Biochemist: The target is a bacterial protein containing a dienelactone hydrolase domain, and the binder is an 88-residue minibinder.

The target sequence is: MTGPLASLCPRAVLIPVGPLGLRATLCVPSPIHGTVIFAQGSGSSRLSPGNQHLTELLQAAGLGTLLLDLLTVPEEGMLAHHFHIDLLAERLLDATEWIRTIPETAGHPIGYFGANSGAGAALAAAAREPDLIAGVVSRGGRPDLAGSDLSDVQAPTLLIVGSYDSAVLEVNRRALGQLRCAKRLVVIPGAGHLFEEVGALDQVAGLASNWLAASFQGAASPPVHR

The starting binder is: MDYEVELEDDDDEPPLDRDFENIDDVFNFLASLQSRRAKQKPYVKPDPDDLNKVEFVYNGGTTIIVTQERDEDGRPRIRVRLTRRRPR

Where do they meet?

Structural biologist: The binder's first helix lies across target residues including F83, N116, R142, A167 and V168, while a loop and two strands meet the target's G77 to F83 stretch. Every complex here is a computed model, and every outcome is a prediction drawn from those models, not a measurement.

Biochemist: Each step is compared with the best design so far, the reference. The first is L51W+N52V+V54W. Binder loop residue L51 touches target M78 and A80 and pairs backbones with L79 and A80. N52 grazes that stretch, and strand residue V54 rests on L79, A80 and F83. What happens?

Structural biologist: The combination is predicted to be very harmful, and the binder can no longer be placed reliably. Two tryptophans may be too bulky for a surface already fitted by leucine and valine.

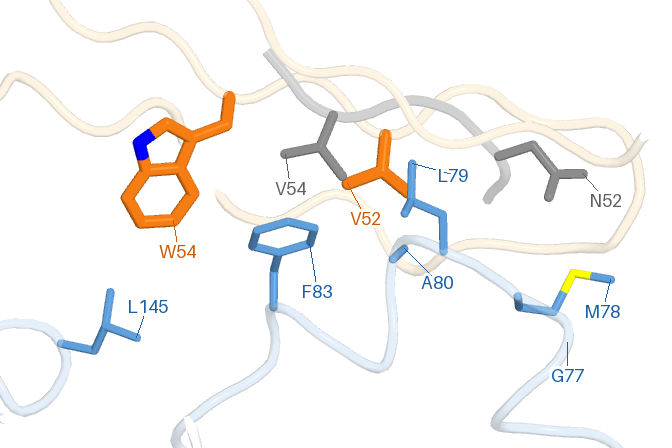
V54W and N52V are overlaid on the earlier pose near target M78, L79, A80 and F83, with old side chains gray, new ones orange and target residues blue. Here and below, any dashes link polar atoms that lie close in one sampled model; the discussion ignores those that don't recur across predictions.

Biochemist: What about D24H+V54Y+R70L? Besides V54, it replaces helix residue D24, which touches target N116 and hydrogen-bonds to it, and strand residue R70, which hydrogen-bonds to the target's G77 backbone.

Structural biologist: It is predicted to be strongly harmful, leaving no dependable binding arrangement. Another aromatic ring at 54 could crowd the interface, and leucine cannot supply arginine's side-chain hydrogen bond, but the effects cannot be separated.

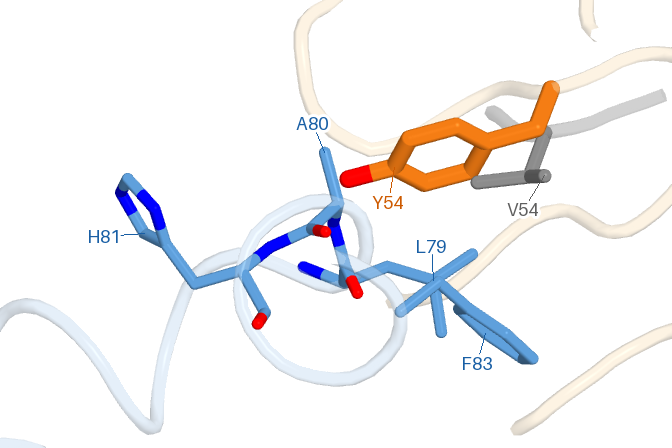
V54Y is overlaid on the earlier pose beside target L79, A80, H81 and F83.

Biochemist: And N28V+R88Q? N28, in the binder's helix, lies against target H193, while loop residue R88 has no lasting target contact.

Structural biologist: This pair is predicted to be helpful and becomes the reference. V28 keeps the H193 contact and adds target V168, and binder A31 now reaches target V171. Valine plausibly suits these neighbors better than a polar amide does, although a contribution from Q88, still out of contact, cannot be excluded.

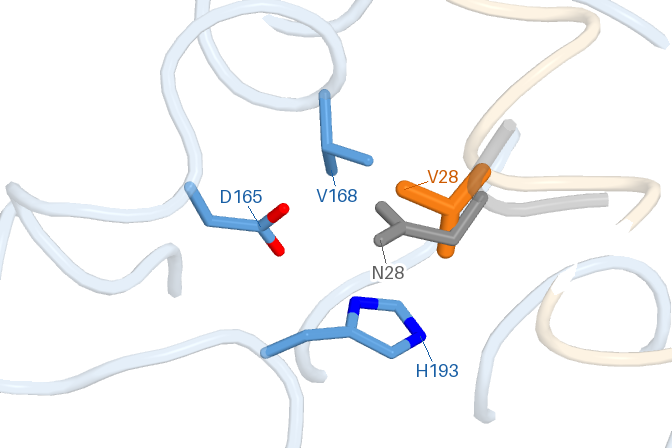
N28V is shown with target D165, V168 and H193.

Biochemist: V26A+F27L+A31F falls entirely in that helix. V26 brushes target F83. F27 touches target F83, S117 and L145, with a backbone hydrogen bond to R142, and A31 sits against R142, A167, V168 and V171. How does it fare?

Structural biologist: It is predicted to be highly harmful, and the binder's position becomes uncertain. I suspect phenylalanine cannot fit where alanine is so closely surrounded, while shrinking residue 27 may sacrifice packing.

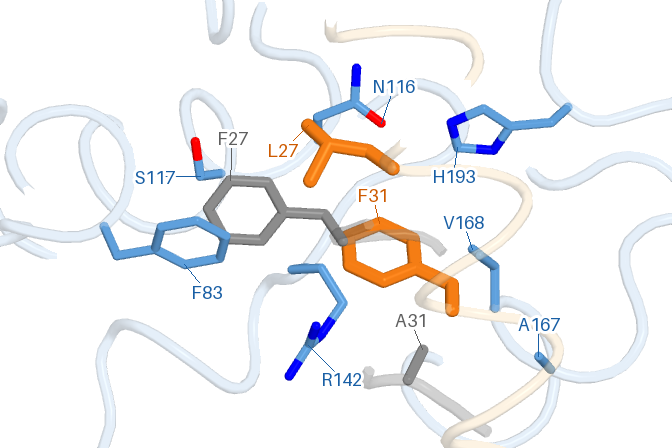
F27L and A31F are shown with target F83, S117, R142, A167 and V168.

Biochemist: What of V44I+P46L+T63V? Binder V44 and T63 are in strands and P46 is in a loop, and none touches the target consistently.

Structural biologist: Together they are predicted to be helpful, and all three are carried into the reference. L46 settles against target A80 and H84, I44 skims F83 and L145, and V63 stays off the interface. Binder A38 gains a backbone hydrogen bond to target R174, while D24 loses its backbone bond to N116. Leucine's added hydrophobic contact is a likely explanation, though it is not tested alone.

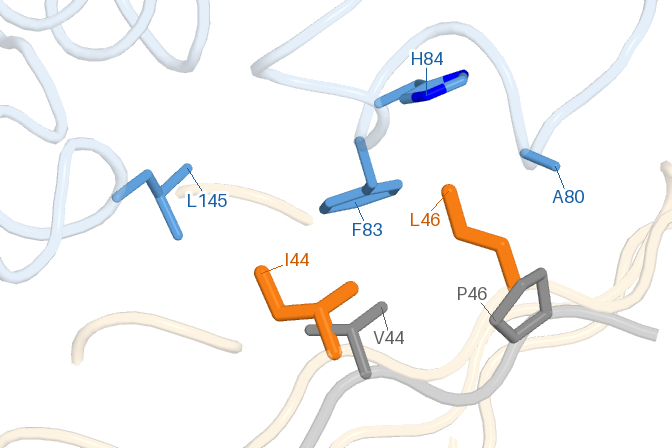
P46L and V44I are shown with target A80, F83, H84 and L145.

Biochemist: Take D2N+S35Q. Binder loop residue D2 has no regular target partner, and helix residue S35 lightly touches target A167, E170 and V171.

Structural biologist: That step is predicted to be very harmful. N2 remains out of contact, while Q35 presses against A167 and E170. The contacts do not explain the loss, though a longer side chain might disturb how the helix sits.

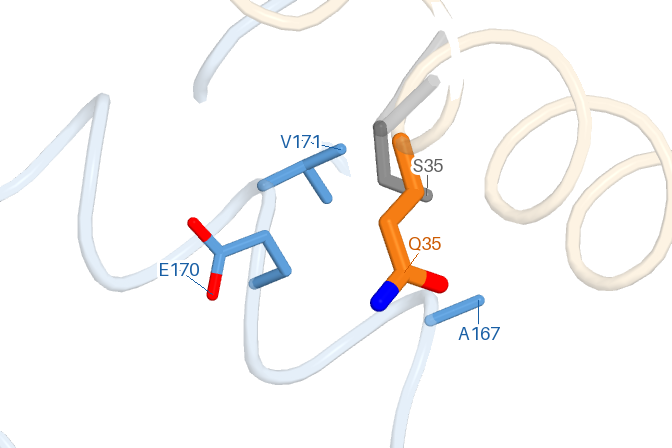
S35Q is shown with target A167, E170 and V171.

Biochemist: How about I23P+S35Q? Alongside the same serine, it replaces the binder's helical I23, which rests on target S42 and H82.

Structural biologist: This is predicted to be severely harmful too. P23 keeps those partners and adds F83, and Q35 touches A167. Binder D24 and V26 gain contacts, but F27 loses target N116, L30 loses F83 and A31 loses V168. Proline restricts the backbone and may shift the helix, though glutamine could also be responsible.

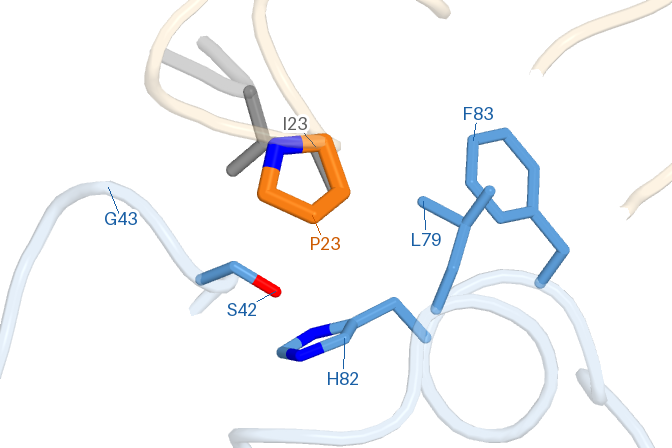
I23P is shown with target S42, H82 and F83.

Biochemist: What does S35K+L51Q+N52D do? Binder S35 and N52 make only glancing contacts, while L51 has its packing on target M78 and A80 and its backbone pairing.

Structural biologist: It is predicted to be harmful. K35 touches target E170, and D52 stays peripheral. Q51 keeps M78 and the backbone pairing and hydrogen-bonds to target H81, but stops packing against A80. The new polar bond may not repay the lost hydrophobic contact, and residue 35 has again grown longer.

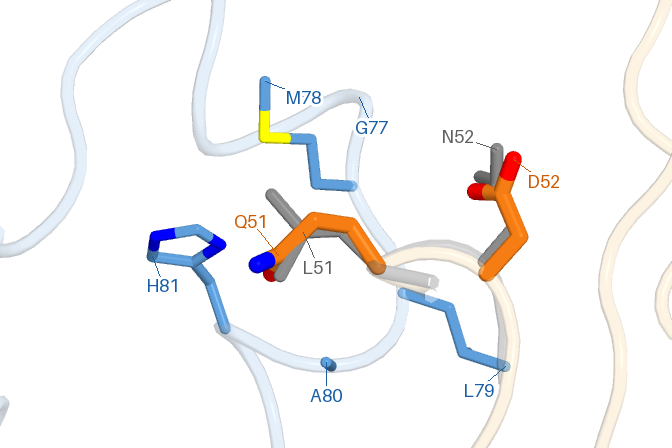
L51Q and N52D are shown with target G77 through H81.

Biochemist: Consider D24S+F27Q+Q68R. In the reference, binder D24 hydrogen-bonds to target N116, and F27 lies against F83, N116 and S117. Strand residue Q68 touches target L79 and hydrogen-bonds to the G77 backbone.

Structural biologist: The set is predicted to be harmful. S24 loses the N116 bond, and R68 keeps the G77 bond but leaves L79. Q27 still touches F83 and N116 and adds hydrogen bonds to S117 and R142. Burying an amide means stripping away water, so those bonds may not compensate for the missing ring and the other losses.

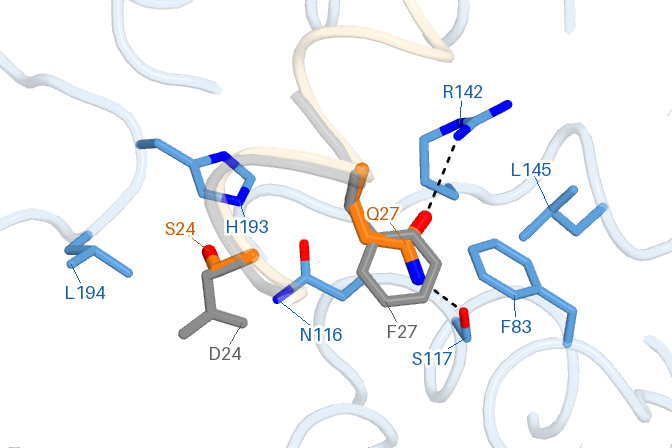
F27Q and D24S are shown with target F83, N116, S117, R142 and H193.

Biochemist: And L30N+A31L+Q34E? Along the binder's helix, L30 meets target F83, A31 meets R142, A167, V168 and V171, and Q34 meets V171.

Structural biologist: These substitutions are predicted to be very harmful, with no trustworthy complex to inspect. Leucine may overfill the space at 31, and asparagine is probably a poor partner for the F83 ring.

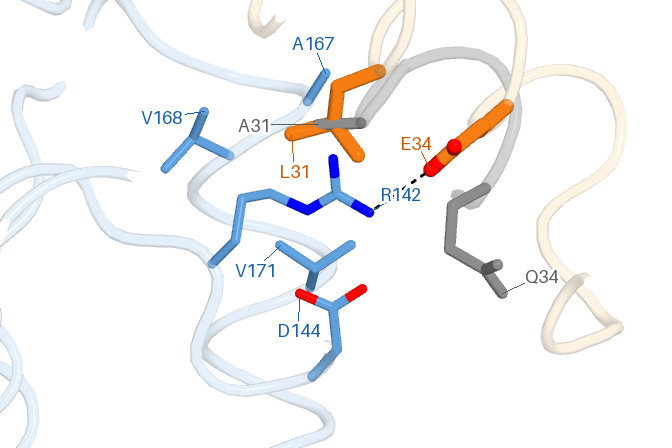
A31L and Q34E are shown with target R142, D144, A167, V168 and V171.

Biochemist: What about V26A+S35Q? Binder V26 has no persistent target contact in this reference, and S35 just skims target A167, E170 and V171.

Structural biologist: The pair is predicted to be strongly harmful, and the binder finds no convincing placement. That fits the suspicion about longer side chains at 35, though trimming V26 might also loosen the binder's own packing.

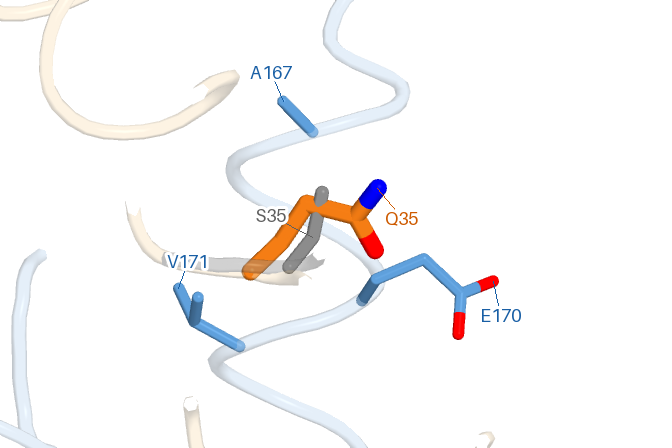
S35Q appears beside target A167, E170 and V171.

Biochemist: Then F27T+A31E+L46S? Binder F27 touches target F83, N116 and S117, A31 faces the patch around V168, and L46 rests on A80 and H84.

Structural biologist: It is predicted to be highly harmful, leaving the geometry unresolved. Three nonpolar contact residues become polar at once, which probably costs packing. Glutamate may also be too large for position 31, despite the target's positively charged R142 nearby.

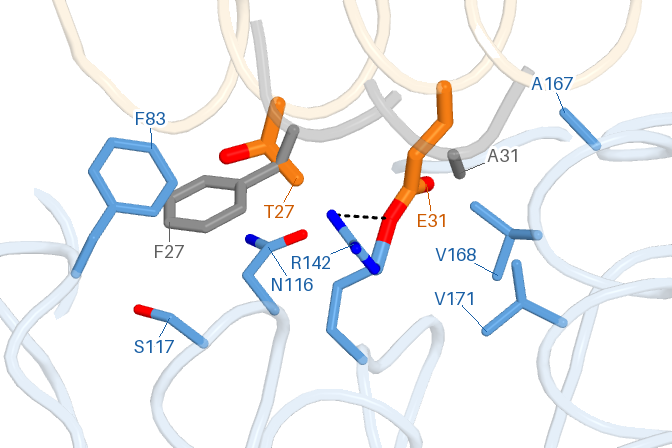
F27T and A31E are shown with target F83, N116, R142, V168 and V171.

Biochemist: How does I23P+Q40S compare? Binder I23 contacts target S42 and H82, while loop residue Q40 has no stable target partner.

Structural biologist: It is predicted to be very harmful. S40 stays out of contact, and P23 trades S42 for F83. Binder D24 rearranges its hydrogen bonds, while F27 again loses N116 and L30 loses F83. Seeing those losses without S35Q strengthens the inference that proline unsettles the helix.

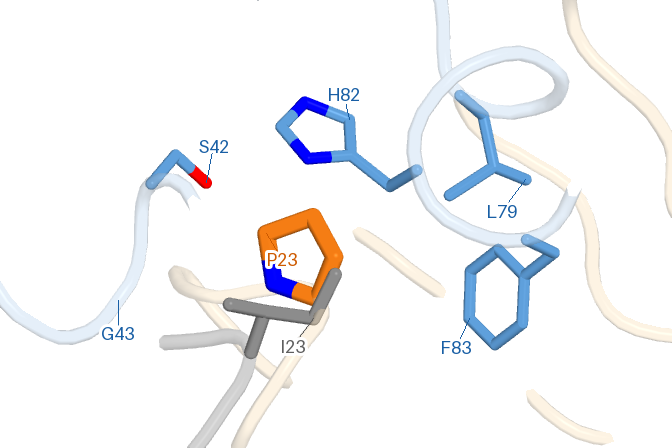
I23P appears beside target S42, H82 and F83.

Biochemist: What happens with Q34E+S35Q? Binder Q34 lies against target V171, next to the light contacts of S35.

Structural biologist: The combination is predicted to be severely harmful. E34 forms a salt bridge with target R142 but also approaches the negatively charged D144, so repulsion may offset the attraction. Q35 again presses on A167 and E170 and could account for much of the loss.

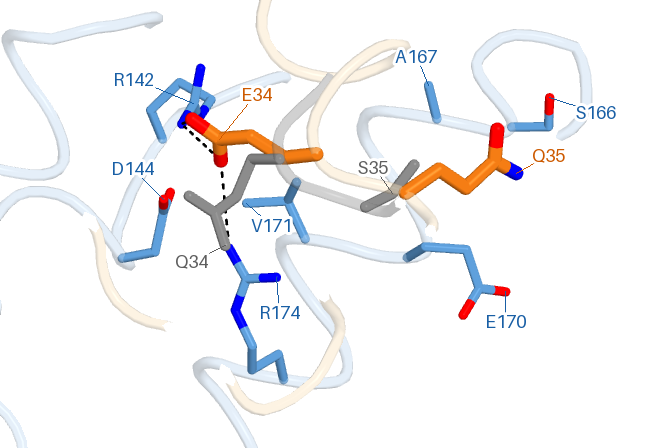
Q34E and S35Q are shown with target R142, D144, A167, E170 and V171.

Biochemist: And F27L+Q34M+V66K? Binder F27 touches target F83, N116 and S117, Q34 touches V171, and strand residue V66 touches L79.

Structural biologist: This step is predicted to be strongly harmful. L27 keeps the ring's partners, but M34 and K66 only graze the target. Binder S35 and I44 gain contacts, while F56 loses target F83, and A38 and Q68 lose their hydrogen bonds to R174 and G77. A charged lysine beside hydrophobic L79 may dislodge the strands, though the other substitutions could share the blame.

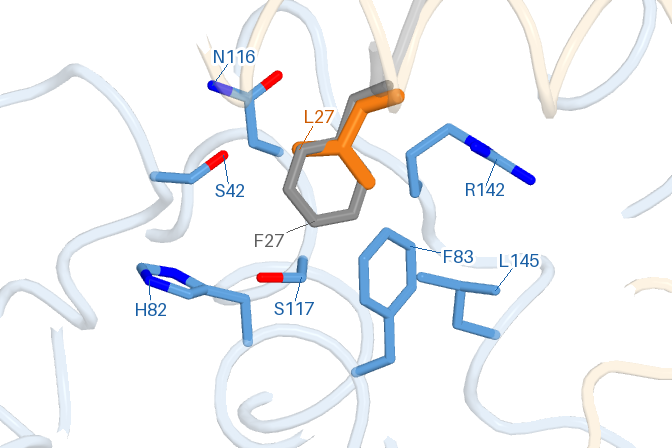
F27L is shown with target F83, N116, S117 and R142.

Biochemist: Which design comes out best overall?

Structural biologist: The one carrying N28V+R88Q and V44I+P46L+T63V. It is predicted to be far better than the start, and its interface is modelled with confidence.

Its sequence is: MDYEVELEDDDDEPPLDRDFENIDDVFVFLASLQSRRAKQKPYIKLDPDDLNKVEFVYNGGTVIIVTQERDEDGRPRIRVRLTRRRPQ

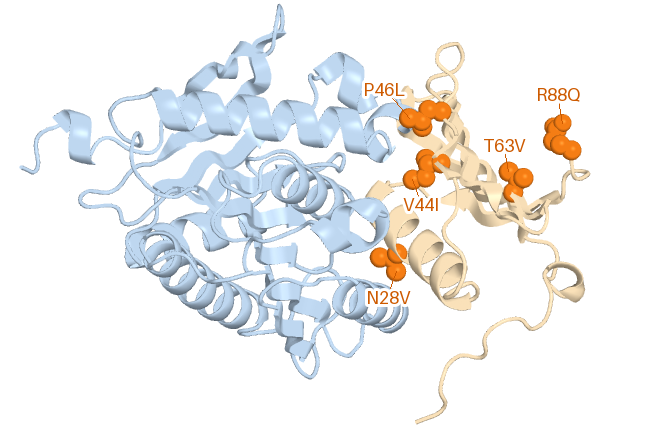
The final complex shows the target in pale blue and the binder in pale orange, with side chains that differ from the start as orange spheres.

Biochemist: So what does this target want from a binder?

Structural biologist: The predictions favor a helix with a fitted nonpolar face: I23 against target S42 and H82, F27 and L30 against F83, V28 against H193, and a small A31 against the patch around V168. They also favor hydrophobic binder residues L46, L51, V54, F56 and V66 covering the target's L79, A80 and F83 surface. Hydrogen bonds complete the interface, from binder D24 to N116, Q68 and R70 to G77, the A38 backbone to R174, and the L51 backbone to L79 and A80.

They disfavor designs with proline at binder position 23, larger side chains at 31 or 35, big aromatics at 54, glutamate at 34, or polar replacements for the hydrophobic contacts. Because every step combines substitutions, each preference at a single position remains an inference.